A binder for this site has to cover exposed β-strands where oily and charged side chains lie side by side. Tyrosine and valines offer nonpolar surface, while the arginines and acidic residues among them need either polar partners or continued access to water. The target is a bacterial putative ATP-dependent zinc protease domain-containing protein, and the binder is a helical miniprotein of 63 residues.

Target sequence, possibly one domain of the protein: MPDGHASRSRGRDGIGDRQRGSTDERTRGVDTRRARLDVIGWREWVTLTDWGVARIKAKIDTGARTSALHAFRLEEYRVDGRPWVRFEIHPHQRSKADALVVTAPVREYRRVKSSNGLVQQRPVVRTSLTVAGHTFPVDLTLTNRDEMGFRMLIGRAALRRRFLIDPAASFLGGH

Starting binder: MTAREIFEKLLKEFIKETGGKLTLKSIQKFVKDFRKEVSDMITRKEYNNYFSEFIREAIKLQK

Modelled complex:
């Protein structure tokens, strides 16, 4: 059973919805795109739907293409010769409450430069991400530490054509 | 039987039958048998923990 009962009205937070109509007329997709793009803050509570993570805090990071997630106790293995990972997700910074174990196939490995300049190969996995009522697939680079104080960063690939970002706001998607 | 005892039994069977080799088939068999025997004895979180333990034991046997 999904946790969302029917939302009333569906209104977007803070951004007035303009009735489709009279803008510059032949803008293929521009008015439609703007009318459908919700605004989110520079940080949001999000859901990793397929893995049952009800709520985890994420920072928007437009400087990165690919999203990232702090994976605890990461172990790699193979199934039928293909790479897989097993790891833990800890949604709470100061508690092990709601910690979950995940297994997933590795989609690729990505080179990641650490703050000290060392380059590491990190596995990338795919799951479903829910942000501000929108659910979509996301690739996550699995990291071995919080980045910028967050378990999760949301990069441009997840944001493009879905959201506008208000850098002065937080948690506009709620909960 | 407790969920721990069921897990240990099925883990031993997996090792005997496969030597610890992880394939889609061997994983699916373990999962099917384990879910059937534990039924509603454990939570989803406990199940995931057992599955993670199964994977970790198999990893130990590979190298």
């Amino acid at each position: 059973m999904p946790d969302g009962h029917a939302s009333r009205s569906r209104g977007r937070d803070g951004i007035g919805d303009r009735q489709r109509g009279s803008t510059d007329e032949r803008t293929r997709g521009v008015d439609t795109r703007r009318a459908r793009l919700d605004v989110i803050g520079w940080r949001e509570w999000v859901t990793l739907t397929d893995w049952g993570v009800a709520r985890i805090k994420a920072k928007i990071d437009t400087g990165a293409r690919t999203s990232a997630l702090h994976a605890f106790r990461l172990e790699e293995y193979r199934v039928d010769g293909r790479p897989w990972v097993r790891f833990e997700i800890h949604p709470h910074q100061r508690s092990k409450a709601d910690a979950l174990v995940v297994t997933a196939p590795v989609r690729e490995y990505r080179r990641v430069k650490s703050s000290n300049g060392l380059v590491q190969q990190r596995p990338v996995v795919r799951t479903s991400l829910t942000v501000a009522g929108h659910t979509f697939p996301v690739d996550l680079t699995l990291t071995n530490r919080d980045e910028m104080g967050f378990r999760m960063l949301i990069g441009r690939a997840a944001l493009r054509r879905r959201f506008l970002i208000d850098p002065a706001a937080s948690f506009l998607g709620g909960h | 039987m407790t969920a721990r005892e069921i897990f240990e039994k099925l883990l031993k069977e997996f090792i005997k039958e496969t030597g610890g080799k992880l394939t889609l088939k061997s994983i699916q068999k373990f999962v099917k048998d384990f879910r059937k025997e534990v039924s509603d004895m454990i939570t989803r979180k406990e199940y995931n923990n057992y599955f993670s333990e199964f994977i970790r034991e198999a990893i130990k046997l590979q190298k």

All structures here are computed, and each change in binding is a model's judgment of the interface, not a measurement.

The starting binder touches the target in two regions. In the first, loop residue L22 lies against target Y77, the backbones of L22 and L24 hydrogen-bond to target D80, and I27 in helix 2 meets target V79. In the second, helix 3 sets I55 and I59 against target Y77, F51 against target T103, S52 against target R86 and V101, and R56 opposite target E75. Every substitution is made in the binder, and each candidate is built on the running best and compared with it.

The first candidate is N49Q+F51L, both in helix 3. N49 only grazes target V101, while the F51 ring rests on target T103. Predicted affinity is essentially unchanged, and the starting design remains the running best. Neither new residue keeps a steady contact, but L22 now reaches target V79 and I55 reaches target R86, which may offset the lost ring packing.

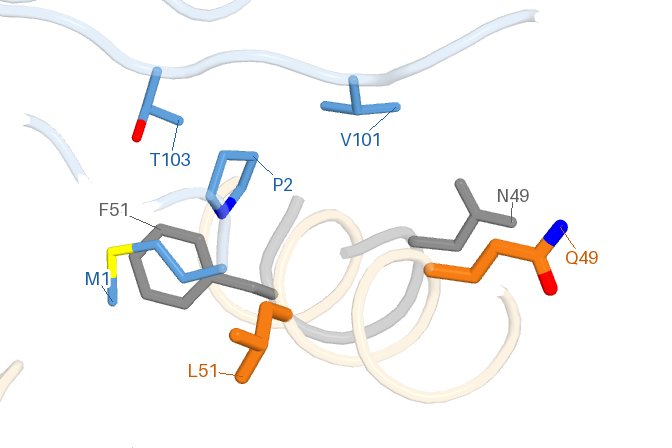
N49Q+F51L near target M1, P2, V101 and T103, with old side chains in gray, new ones in orange and target residues in blue. The close-ups each come from a single predicted structure, whose polar contacts are dashed; the text counts only contacts that most of the models share.

Y47F removes the hydroxyl from a helix 3 tyrosine that has no lasting contact with the target. The candidate is a better predicted binder and becomes the running best. F47 makes no steady contact either, although nearby K45 now leans on target L100. The more hydrophobic ring may settle the helix differently, an indirect effect that the contacts cannot confirm.

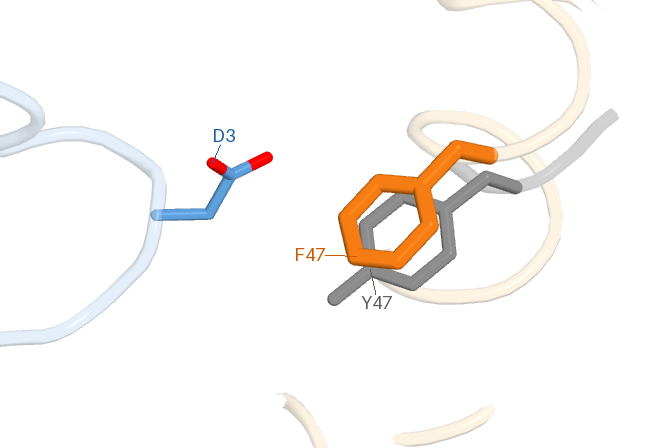
Y47F, shown with target D3.

I55V+R56H alters two neighbors in helix 3. I55 touches target Y77, and R56 forms a salt bridge with target E75 while lying against the like-charged target R86. The pair is computed to be unfavorable and is dropped. V55 touches both Y77 and R86, and H56 meets E75 with a hydrogen bond, but the salt bridge and the binder's K45 contact are gone. A shorter, mostly neutral histidine is plausibly a weaker partner for glutamate, though the smaller valine may contribute.

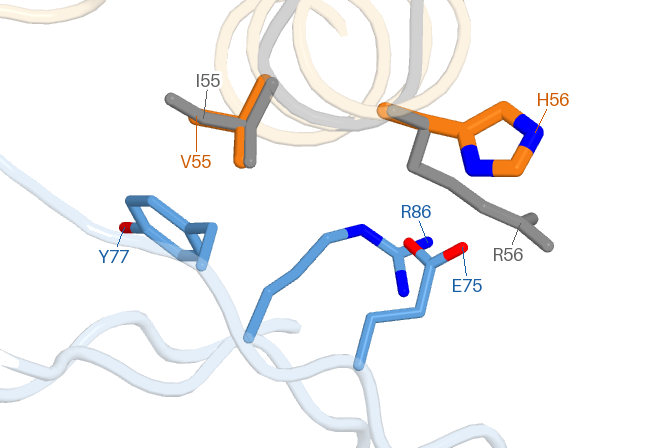
I55V+R56H beside target E75, Y77 and R86.

In L22I+F47H, the loop leucine that touches target Y77 and pairs its backbone with target D80 becomes β-branched, and F47, with no steady target partner, becomes more polar. Predicted affinity decreases, so the Y47F design stands. I22 preserves both interactions and adds target V79, while K45 leaves target L100. With the loop contacts intact, the cost could lie at position 47, but the two effects are not separated.

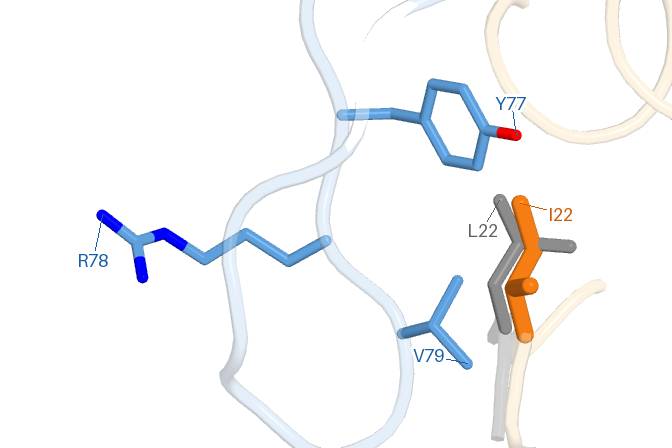
L22I with target Y77, R78 and V79.

L22Q+L24V replaces both leucines whose backbones bond to target D80, the first of which also covers target Y77. This is a much poorer predicted binder and is discarded. The model cannot place it reliably, so there are no new contacts to read. A polar glutamine may suit the tyrosine surface badly, and valine, a weak helix former, may disturb the start of helix 2.

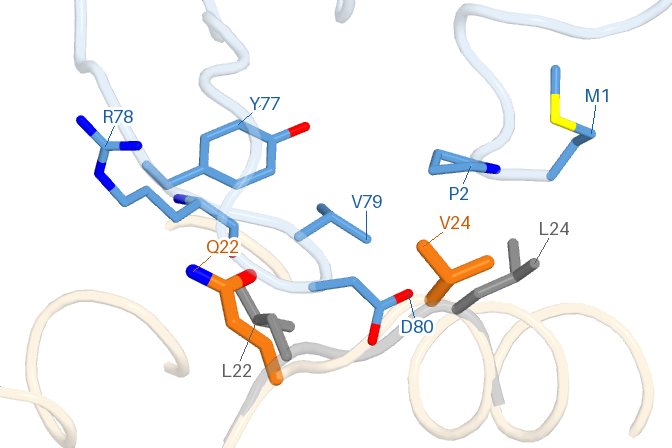
L22Q+L24V laid onto the earlier design's pose, with target residues including Y77, V79 and D80.

L22F+F51N puts an aromatic ring where leucine meets target Y77, and a small amide where phenylalanine meets target T103. The pair is predicted to destabilize the complex greatly and is not kept. No dependable binding geometry emerges. Since an earlier candidate loses the F51 ring at little cost, crowding at position 22 is a reasonable suspect, although asparagine is a harsher replacement for F51 than leucine.

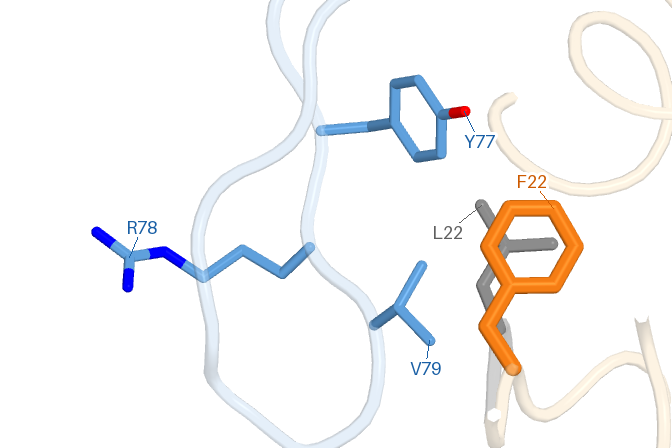
L22F near target Y77, R78 and V79.

L22K+R56K introduces lysine in place of the leucine on target Y77 and the arginine paired with target E75. Predicted affinity decreases sharply, leaving the running best as it is. The binder's position becomes uncertain. K22 would bring a charge into a nonpolar contact, while K56 would keep its charge but lack arginine's flat, hydrogen-bonding guanidinium group. Either could matter.

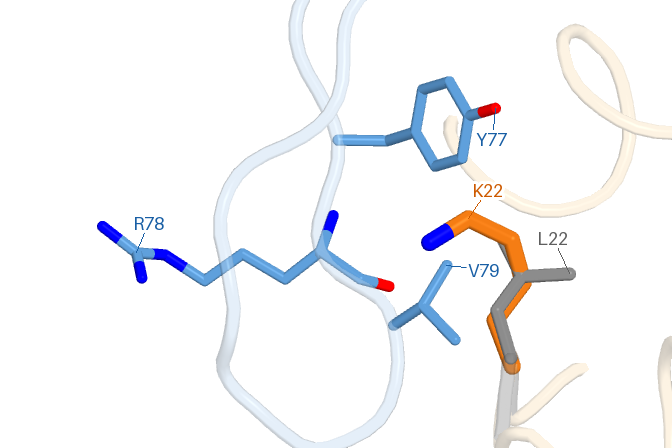
L22K superimposed on the earlier design's pose, beside target Y77, R78 and V79.

T23H+R35H changes a loop threonine that rests against target D80 and a helix 2 arginine with no persistent target contact. The combination is computed to be strongly unfavorable and is set aside. The model finds no convincing way to dock it. Threonine just ahead of a helix often caps it, so H23 might both crowd D80 and loosen the loop, though losing R35 could also affect the binder's fold.

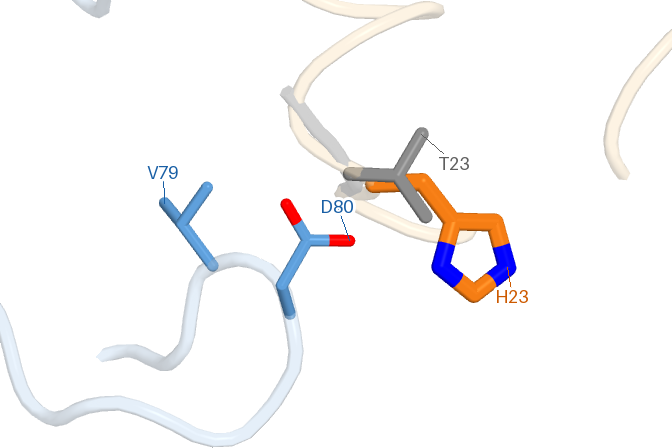
T23H laid onto the earlier design's pose, with target V79 and D80.

L22A+R35K trims the side chain touching target Y77 to a methyl group and makes a conservative exchange at R35, which has no regular partner on the target. The result is a far poorer predicted binder, and neither substitution is retained. Its placement is unreliable. Because lysine preserves the charge at position 35, lost leucine packing is the likelier cause.

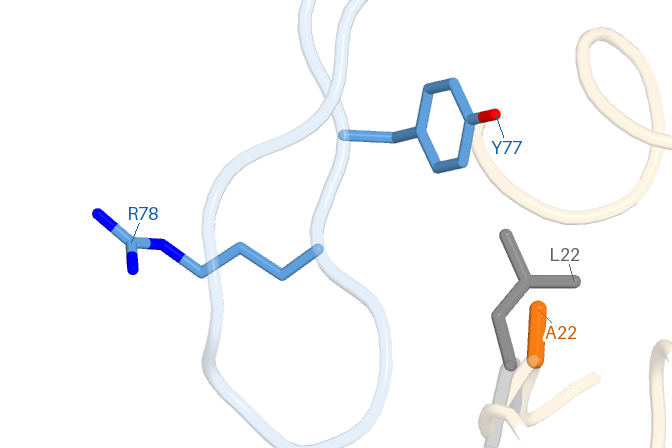
L22A overlaid on the earlier design's pose, next to target Y77 and R78.

S52G removes a helix 3 side chain from a residue that hydrogen-bonds to target R86 and touches target V101. Predicted affinity decreases, and serine stays. G52 bonds to R86 through its backbone but no longer touches V101. This single substitution ties the loss to position 52, probably through reduced packing and glycine's tendency to loosen helices.

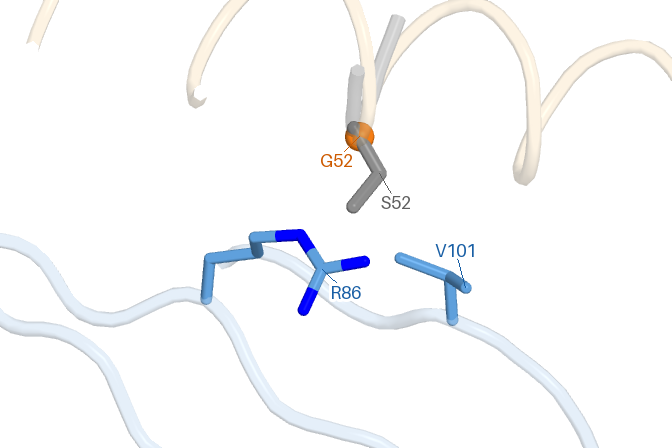
S52G with target R86 and V101.

L10H+T43N changes one residue in helix 1 and one in the loop before helix 3, neither in steady contact with the target. The pair is predicted to stabilize the complex and joins Y47F in the running best. The new residues also lack steady contacts, but the binder shifts on the target and K45 leaves target L100. The contacts do not explain the gain, though they suggest that the K45 contact is dispensable.

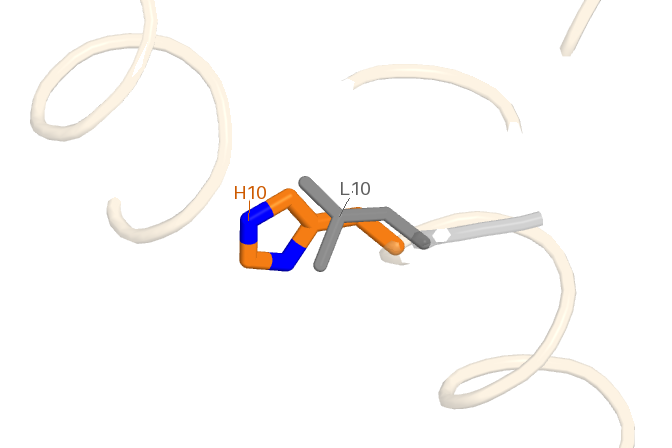
L10H, with no target residue close enough to be drawn.

S52G is now made on this updated design, where serine still engages target R86 and V101. It is computed to be unfavorable here too and is not adopted. G52 has only a backbone bond to R86, and the binder moves. Its R44 and N49 bond to the backbones of target T49 and V101, and K45 regains target L100, but L22 and T23 lose their hold on target D80. The added contacts apparently fail to repay what the serine and the loop provide.

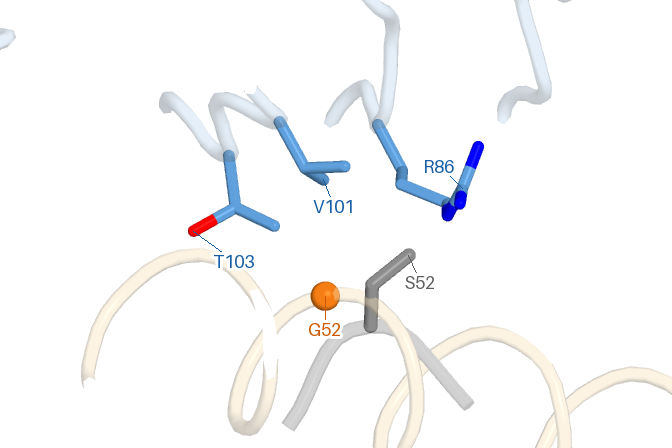
S52G among target R86, V101 and T103.

L22K+T23D puts charges on adjacent loop positions, where L22 touches target Y77 and both residues engage target D80. Predicted affinity decreases steeply, and the candidate is rejected. No trustworthy arrangement of the complex is found. Lysine may be a poor substitute for nonpolar packing, and aspartate could be repelled by D80.

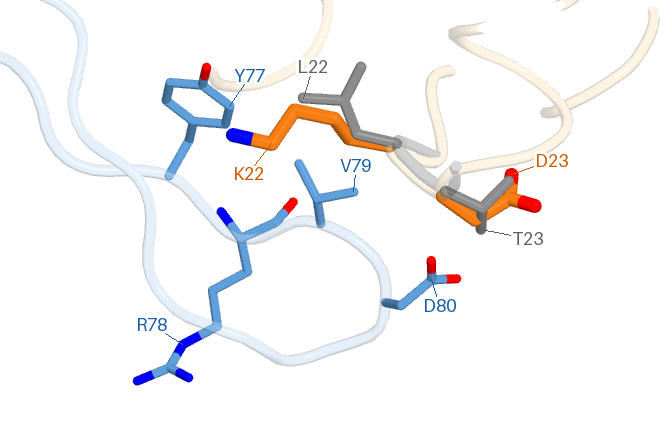
L22K+T23D laid onto the earlier design's pose, with target Y77, R78, V79 and D80.

R56E+Q62Y reverses the charge that pairs with target E75 and sits near target R73 and R86, and it replaces a glutamine that just brushes target R78. This is a much poorer predicted binder, so the running best holds. In the shifted complex, E56 lies near the like-charged E75 and Y62 has no steady partner. Although the target's arginines might seem to invite an acid, E56 pairs with neither, and trading attraction to E75 for repulsion probably explains much of the loss.

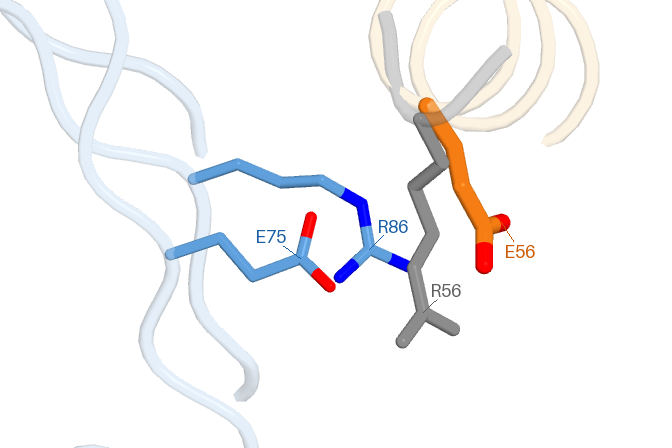
R56E with target E75 and R86.

L24N+R56Y exchanges the leucine whose backbone bonds to target D80 and the arginine that bridges to target E75. The pair is predicted to destabilize the complex and is not carried forward. The binder shifts, with N24 keeping the backbone bond and adding packing and another hydrogen bond to D80. Y56 merely rests against E75, so the missing salt bridge may outweigh anything asparagine adds.

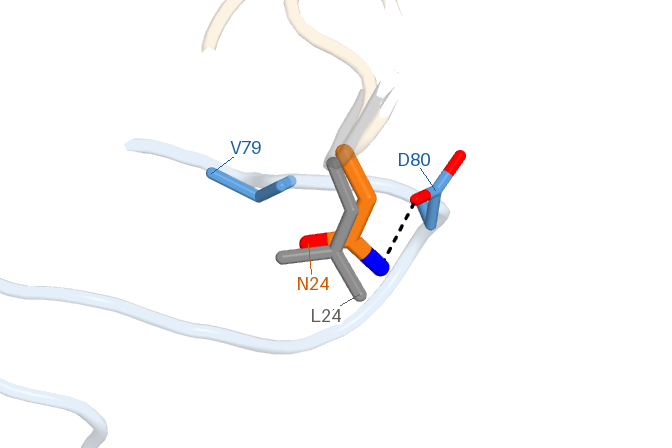
L24N beside target V79 and D80.

E13K reverses a charge in helix 1, at a position with no consistent target contact. It is computed to be about neutral, and E13 is kept. The binder moves, but K13 finds no steady partner either, which suggests that charge at this position matters little to the interface.

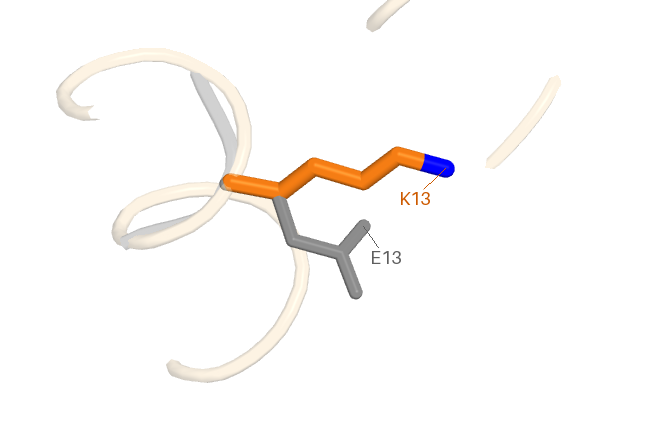
E13K, with no target residue near enough to appear.

L24E+F51Y places an acid at the start of helix 2, where the leucine backbone bonds to target D80, and adds a hydroxyl to the ring on target T103. Predicted affinity increases, and this candidate becomes the running best. E24 retains the backbone bond and forms a salt bridge with target R82, despite the nearby negative charge of D80, while Y51 stays on T103. The new ion pair is a plausible source of the gain, and glutamate generally suits a helix's first turn, but neither substitution is tested alone.

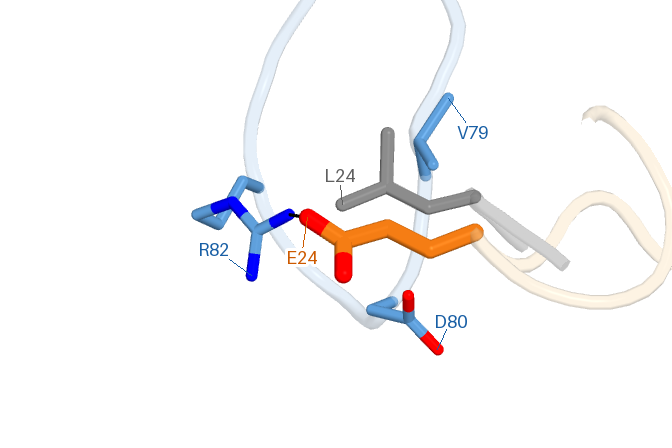
L24E with target V79, D80 and R82.

S52G+F54M removes the serine that meets target R86 and V101, along with a helix 3 phenylalanine that makes no steady target contact. The pair is computed to be highly unfavorable and is discarded. The model no longer settles on a binding position. Glycine alone is already costly in earlier designs, and replacing F54 may further weaken the binder's internal packing.

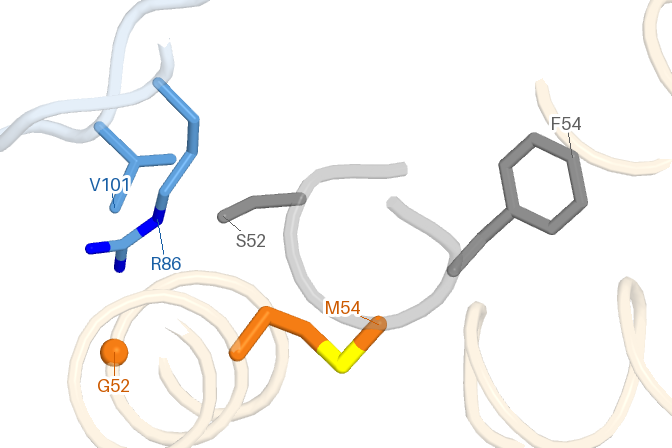
S52G+F54M superimposed on the earlier design's pose, near target R86 and V101.

The best design overall carries L10H+L24E+T43N+Y47F+F51Y. It is a far better predicted binder than the starting design, and its interface is modelled with confidence.

Final binder: MTAREIFEKHLKEFIKETGGKLTEKSIQKFVKDFRKEVSDMINRKEFNNYYSEFIREAIKLQK

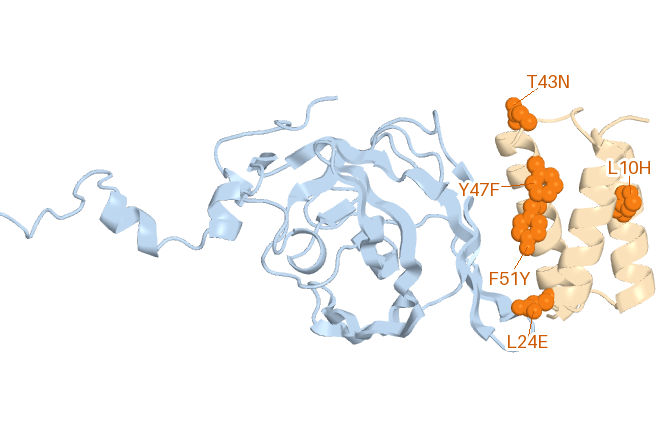
The whole final complex, with the target in pale blue, the binder in pale orange and the side chains that differ from the start as orange spheres.

Against this target, the predictions favor a binder loop that fits closely along the stretch from target Y77 to D80. Leucine at binder position 22 supplies nonpolar packing and a backbone hydrogen bond, supported by a compact T23 against D80 and an aliphatic I27 against target V79. At position 24, glutamate preserves the backbone bond and reaches target R82. Along helix 3, the favored design has an aromatic ring at 51 on target T103, although that contact appears replaceable, and serine at 52 against target R86 and V101. It also has isoleucines at 55 and 59 on target Y77, and arginine at 56 paired with target E75. F47 and the H10 and N43 pair appear to help indirectly.

The clearest thing to avoid is glycine at 52. The predictions also disfavor every candidate that replaces L22, T23 or R56, with the caution that each carries a second substitution. The largest predicted losses in that group accompany a polar, charged, tiny or aromatic residue at 22, histidine or aspartate at 23, or an acid at 56 facing the target's E75.